The target was the pilus assembly protein PilZ from Gemmobacter, possibly a single domain of it.

Target sequence: MLAAVPAVADPRITCRGPEGGHLGAGPACSSLTGLLAGRNVVVTLQLTRDEPQALAGRLIWQTTGGMVSGPIVEVTSADRPLDRRAGERLARGLVQVSDLP

Starting binder sequence: QRNGEEEYTFEIAVIDPETGRRLYFRITFDEEQKRRAIRALRARNRNTDDFYYWAYSILLSILLQ

This is the structural model for those sequences.
Amino acid sequence: MLAAVPAVADPRITCRGPEGGHLGAGPACSSLTGLLAGRNVVVTLQLTRDEPQALAGRLIWQTTGGMVSGPIVEVTSADRPLDRRAGERLARGLVQVSDLP
Amino acid sequence: QRNGEEEYTFEIAVIDPETGRRLYFRITFDEEQKRRAIRALRARNRNTDDFYYWAYSILLSILLQ
Repeated sequence: MLAAVPAVADPRITCRGPEGGHLGAGPACSSLTGLLAGRNVVVTLQLTRDEPQALAGRLIWQTTGGMVSGPIVEVTSADRPLDRRAGERLARGLVQVSDLP
Repeated sequence: QRNGEEEYTFEIAVIDPETGRRLYFRITFDEEQKRRAIRALRARNRNTDDFYYWAYSILLSILLQ
């Protein structure tokens, strides 16, 4: 018998990076998963830049009216590589600017 | 069809208090994304009518947390 408990509170999150980079989908994806815990959403994190000094992306999510793309958020550092928290900062920014259900 | 080409970019520069580093945060959105973002803001904070001000507040809050 399958468990009868529905998992409708679990988000479905897909994370896609651009080509290259080490600060990209991993930390941002992990942070996003934590931020959306318990929410019934279908979301893709699409990175658009993943470079030593720049990390950028957008969320794309499912609504009853179809797929919606959110604003691009970009975090850059002028004079040195981004630190470990850049992914976390990106994920928080994306959730804040996106109209997730 | 030229209507889909209006995009807005909003950027702030801040100093990370932990490291002293200068960081730039940028949001880029089109008109549809702006409308949706304003709706999200209004659901959260009814005192903010200007998307520009709201985006600025969001970026600052990212750095302070």

All structures here were modeled, and every effect on binding is a prediction rather than a measurement.

The first round, F29M/R36V, was predicted to impair binding severely. In the starting binder, F29 lay against the target's P71 and R36 against its V68. The variant could not be placed reliably on the target. Losing the aromatic ring or the long arginine side chain may have loosened this patch, but the two effects could not be separated.

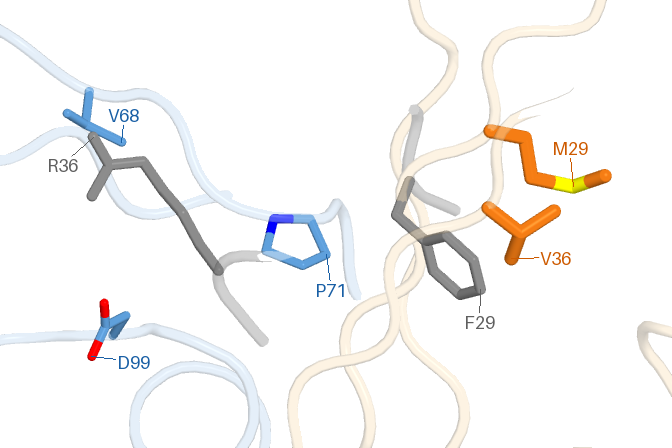
R36V and F29M, laid onto the earlier pose near target V68, P71 and D99, with old side chains gray, new ones orange and target residues blue. Throughout, dashed lines are the polar contacts of just the one model drawn; some don't hold up in repeat predictions, and the text doesn't count them.

R22F/Q33E came out far behind in the prediction, also without a dependable pose. Binder R22 had only grazed target residues T76 to A78, whereas Q33 had donated hydrogen bonds to the target backbone at S69 and G70. Glutamate cannot donate in that way, and phenylalanine adds rigid bulk, so either mutation could have contributed.

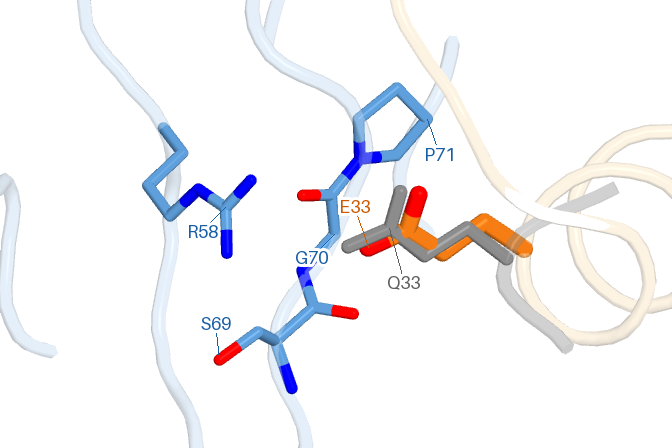
Q33E with target R58, S69, G70 and P71.

In round three, R21A/Y24T was predicted to improve binding greatly and became the parent sequence. Binder R21 had hydrogen-bonded to the backbone of target P81 but held its positive charge near target R80. Alanine still packed on R80, without that repulsion, while T24, a residue well suited to strands, kept the backbone pairing with target T76. Binder R39 lost its salt bridge to target D99, but T19 gained a backbone hydrogen bond to target R80, and R22 paired with target A78. Together, the mutations probably let the binder's second strand pair further along the target's.

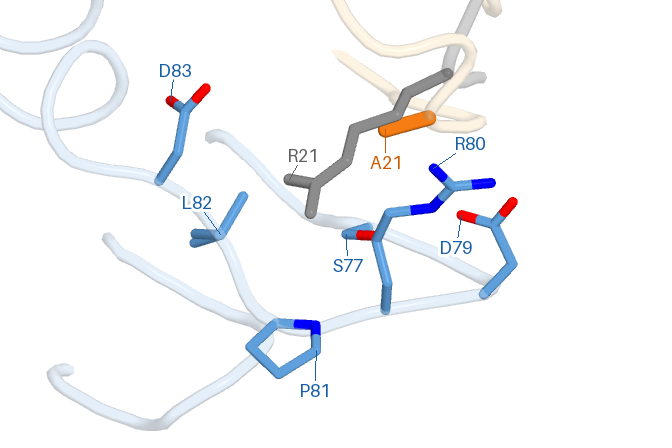
R21A with target S77 and D79 through D83.

With Q1V/D16E, predicted binding was sharply impaired. Binder position 1 made no lasting contact in either form. D16 had formed salt bridges with target R85 and R89, and the longer glutamate kept only R89. Binder F29 and W54 also left target V97, suggesting a wider shift that new contacts from binder R36 and A37 did not offset.

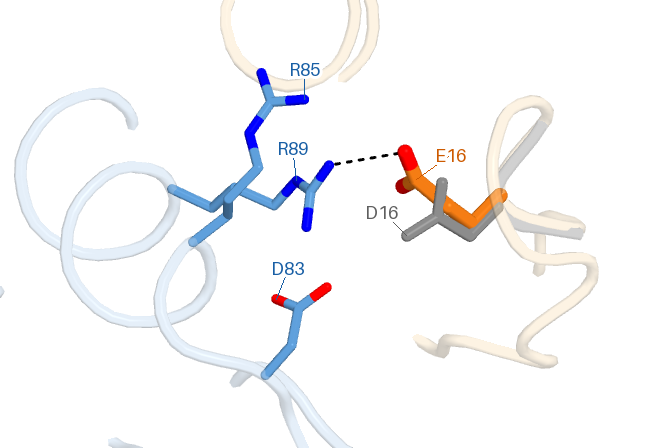
D16E with target D83, R85 and R89.

R22A/R26A came out level with the parent sequence in the prediction. The binder gave up R22's packing on target A78 and D79 and R26's salt bridge with target E74, yet both alanines retained the backbone hydrogen bonds. The main chain apparently mattered more here than the arginine side chains.

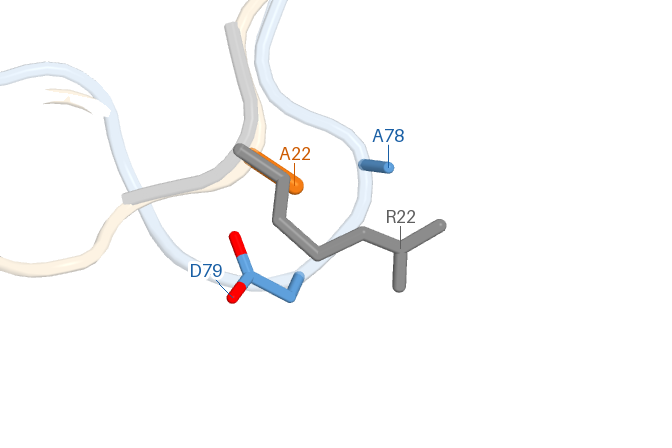
R22A with target A78 and D79.

Round six tested D16Y/T19Y, which was predicted to impair binding. Binder Y16 hydrogen-bonded to target R89 and packed against it, and Y19 added similar contacts with target D83. However, the salt bridges from position 16 disappeared, as did the one between binder E18 and target R85. Neutral rings seemed a poor exchange for charge pairing beside these arginines.

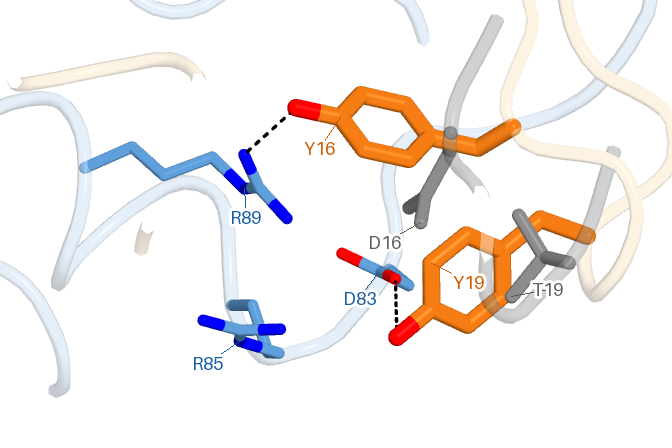
T19Y and D16Y with target D83, R85 and R89.

E18K/Q33E left predicted binding essentially unchanged. Binder K18 rested on target R85 despite their like charges, replacing a salt bridge. Binder E33 lost the hydrogen bonds to the target backbone but found a salt bridge with target R58 and stayed against G70 and P71. Its tolerance here cast suspicion on R22F in round two, although the parent sequence had since changed.

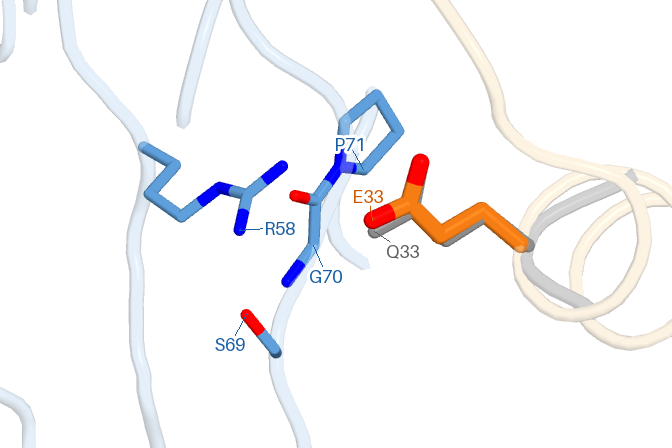
Q33E with target R58, S69, G70 and P71.

The prediction put R22I/L23A far behind. Binder I22 still paired with target A78 but lost the packing there and the contacts with D79. A23 merely brushed target T76, where leucine had packed on S77. Since alanine had been tolerated at 22, the likely causes were the branched isoleucine, the missing leucine, or both.

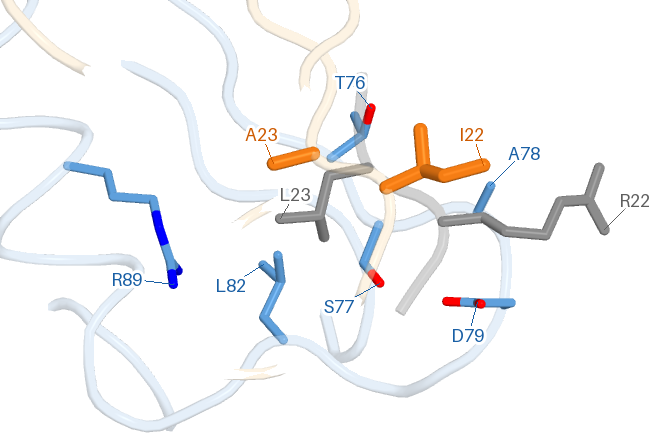
R22I and L23A with target T76 through D79, L82 and R89.

In round nine, Q1L/D16E was predicted to impair binding. Binder position 1 again stayed clear of the target, and this time E16 bridged both target R85 and R89. Binder R39 regained target D99, but I27, F29 and W54 all lost their packing on target V97. As in round four, loss of that hydrophobic contact may have mattered, though local contacts did not explain how it arose.

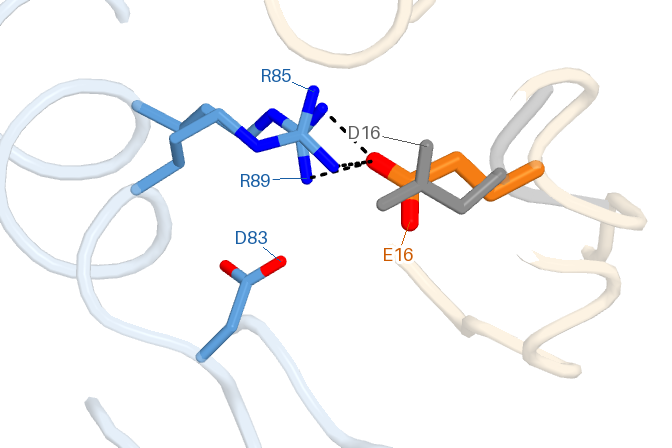
D16E with target D83, R85 and R89.

T28M/R36I fell far behind in the prediction and yielded no trustworthy pose. Binder T28 had paired its backbone with target I72, and R36 had lain on target V68. Methionine favors strands less than threonine does, and isoleucine lacks arginine's reach and charge. The resemblance to round one pointed toward position 36 without isolating it.

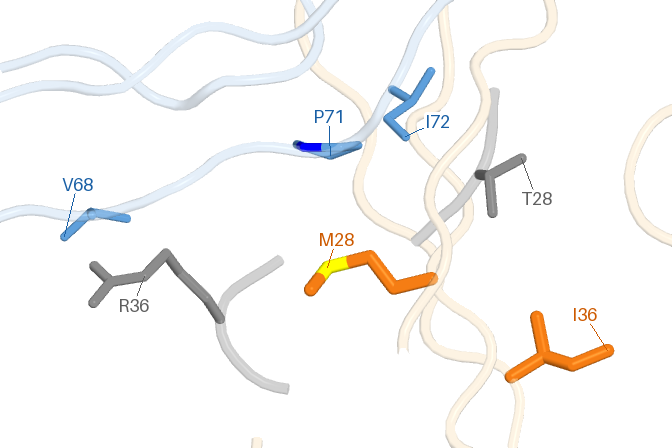
T28M and R36I, laid onto the earlier pose near target V68, P71 and I72.

For R26D/R44M, the predicted effect on binding was negligible. Binder D26 faced target E74 with a like charge instead of a salt bridge, yet their backbones remained paired. Binder position 44 had no stable contact before or after. As with R26A, the charge pair appeared dispensable.

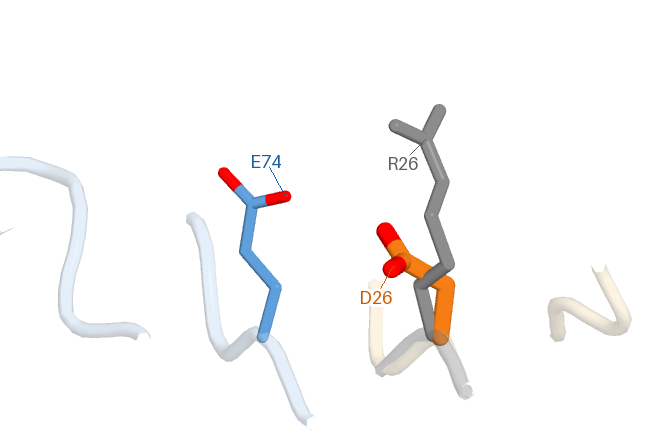
R26D with target E74.

Round twelve, R26N/R36Y, was predicted to impair binding heavily, and the binder adopted a different pose. Its N26 no longer held target E74, while Y36 had left target V68 and only skimmed R89. Because position 26 had accepted both alanine and aspartate, replacing R36 was the more plausible cause.

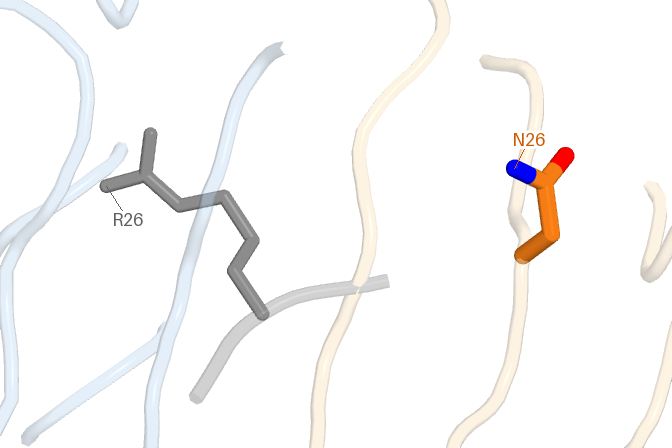
R26N, with the old binder laid onto the new pose and no target residue near enough to draw.

E18R/S61R came out neither ahead nor behind in the prediction. Binder R18 exchanged the salt bridge to target R85 for packing between like charges. Binder R61 lay against target Q96, where serine had made a hydrogen bond, and binder R44 gained a salt bridge with target D99. The exchanged polar contacts may have been minor, or may have balanced out.

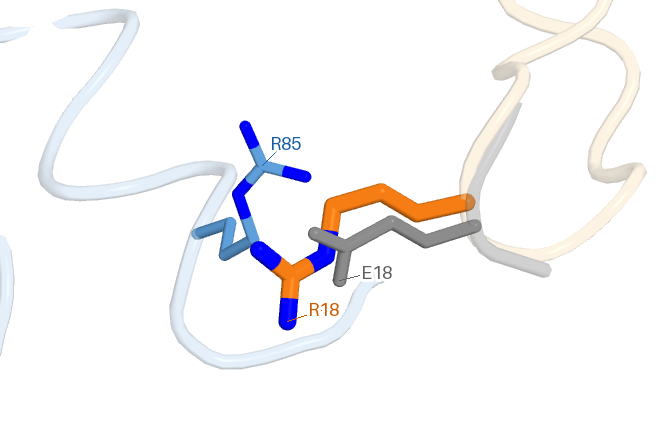
E18R with target R85.

A large impairment of binding was predicted for D16K/Q33Y. Binder K16 put a positive charge near target R89 in place of aspartate's salt bridges, and binder E18 lost its bridge to target R85. Binder Y33 stayed on target G70 and P71, but hydrogen-bonded to the backbone of V97 instead of S69 and G70. The charge reversal was a likely culprit, though the bulky tyrosine could have contributed.

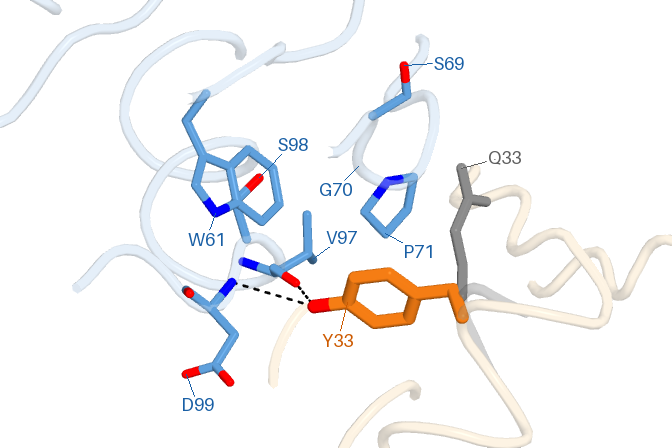
Q33Y with target W61, S69 through P71, and V97 through D99.

In round fifteen, E32A/L63A came out ahead in the prediction and was carried forward as the parent sequence. Binder position 32 made no steady contact in either form. L63 had scarcely reached target R89, whereas the backbone of A63 hydrogen-bonded to it. Binder I62 made a similar bond and shifted its packing from target R89 to R92, while S61 lost its bond to target Q96. A smaller side chain perhaps let the helix end settle against R89, although helix-favoring A32 might also have helped.

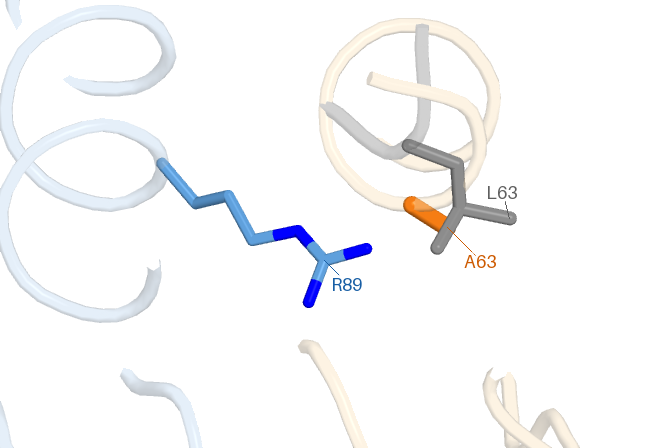
L63A with target R89.

Y8I/K34E made no appreciable difference to predicted binding. Neither binder position, one in the first strand and one in the first helix, engaged the target before or after, which probably explained the tolerance of even a charge reversal.

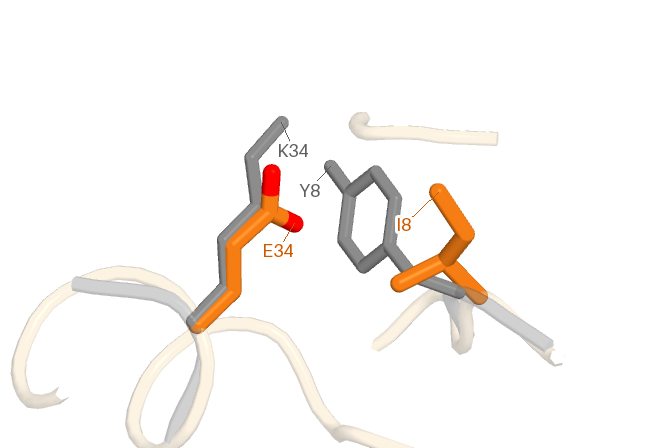
Y8I and K34E, with no target residue near enough to draw.

The prediction for E6P/Y56K was also about even with the parent sequence. Both binder sites, in a loop and the second helix, lacked persistent target contacts. Binder R22 lost its packing on target A78 at no evident cost, consistent with round five.

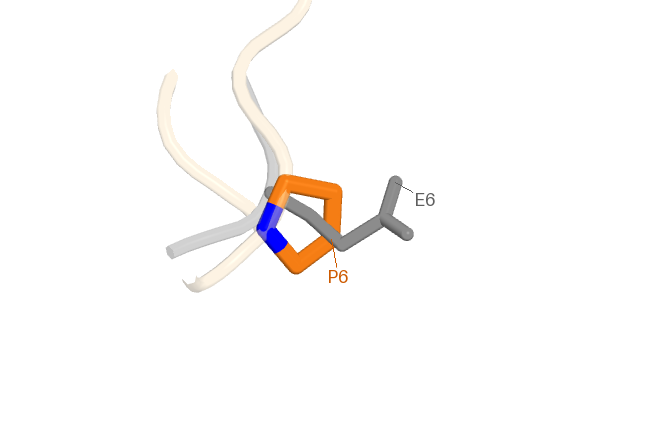
E6P, with no target residue near enough to draw.

Round eighteen combined E6P/E18K and was predicted neither to improve nor to impair binding. Binder P6 remained out of contact, and K18 kept the packing on target R85 while losing the salt bridge. A long, flexible side chain of either charge seemed acceptable at 18.

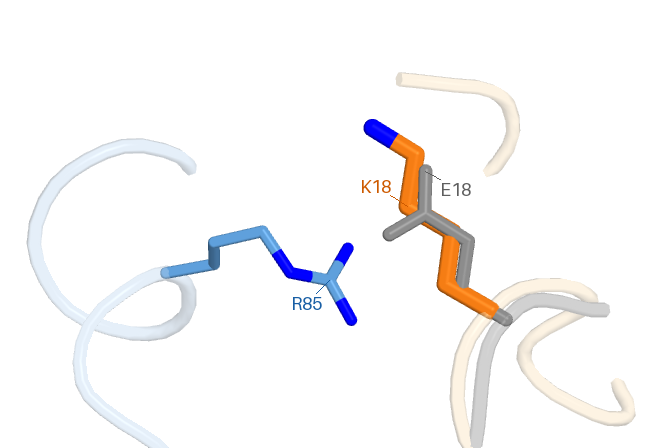
E18K with target R85.

D16E/R22H came out on a par with the parent sequence in the prediction. Binder E16 retained the salt bridges to target R85 and R89, and H22 preserved the backbone bonds to target A78 and D79. Packing on target V97 survived this time. Glutamate could therefore serve at 16, and the earlier setbacks may have depended on the position 1 mutations or the older parent sequence.

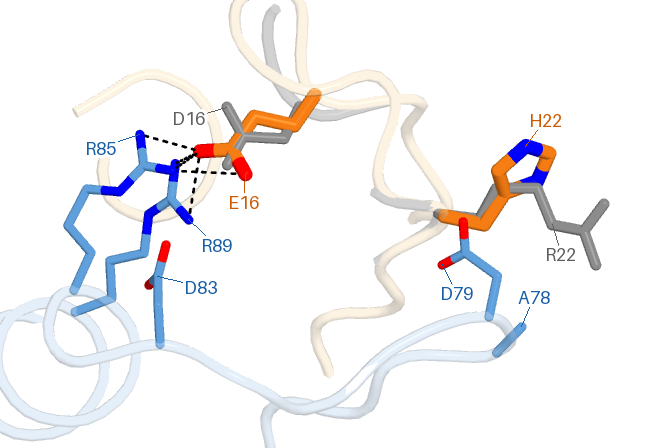
R22H and D16E with target A78, D79, D83, R85 and R89.

The best design overall carried R21A/Y24T/E32A/L63A. It had a confidently modeled interface and came out far ahead of the starting binder in the prediction.

Final binder sequence: QRNGEEEYTFEIAVIDPETGARLTFRITFDEAQKRRAIRALRARNRNTDDFYYWAYSILLSIALQ

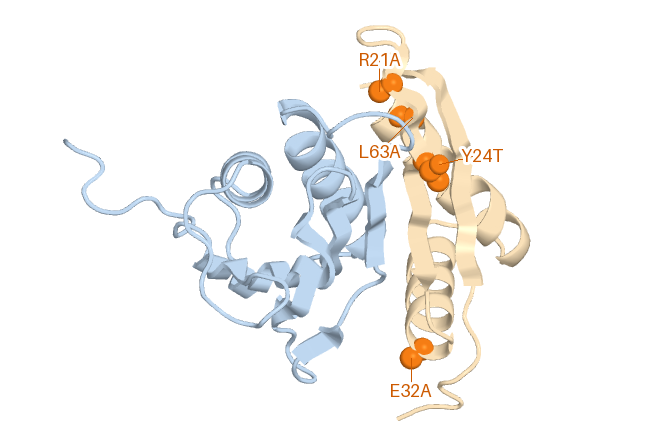
The final complex, with the target pale blue, the binder pale orange and side chains that differ from the start as orange spheres.

For this target, the predictions favored a binder strand that paired through positions 22, 24, 26 and 28 with target A78, T76, E74 and I72. The best design had a small, uncharged residue at 21 beside target R80 and threonine at 24, introduced together. Position 22 accepted arginine, alanine or histidine, while variants with phenylalanine or isoleucine there fared poorly. Around the strand, the models favored hydrophobic packing: binder L23 on target S77, F25 on V75 and R89, F29 on P71, and I27, F29, W54 and I58 on V97.

The predictions also favored an acidic residue at binder position 16, facing target R85 and R89, arginine at 36 against target V68, and a helix end with I62 and a small residue at 63 offering its backbone to target R89. Binder position 33 accepted glutamine or, in one setting, glutamate, and charge mattered little at 18 and 26. The changes to avoid, each inferred from paired mutations, were replacing R36 with a branched or aromatic residue, removing the negative charge at 16, trimming L23, and disturbing the packing on target V97.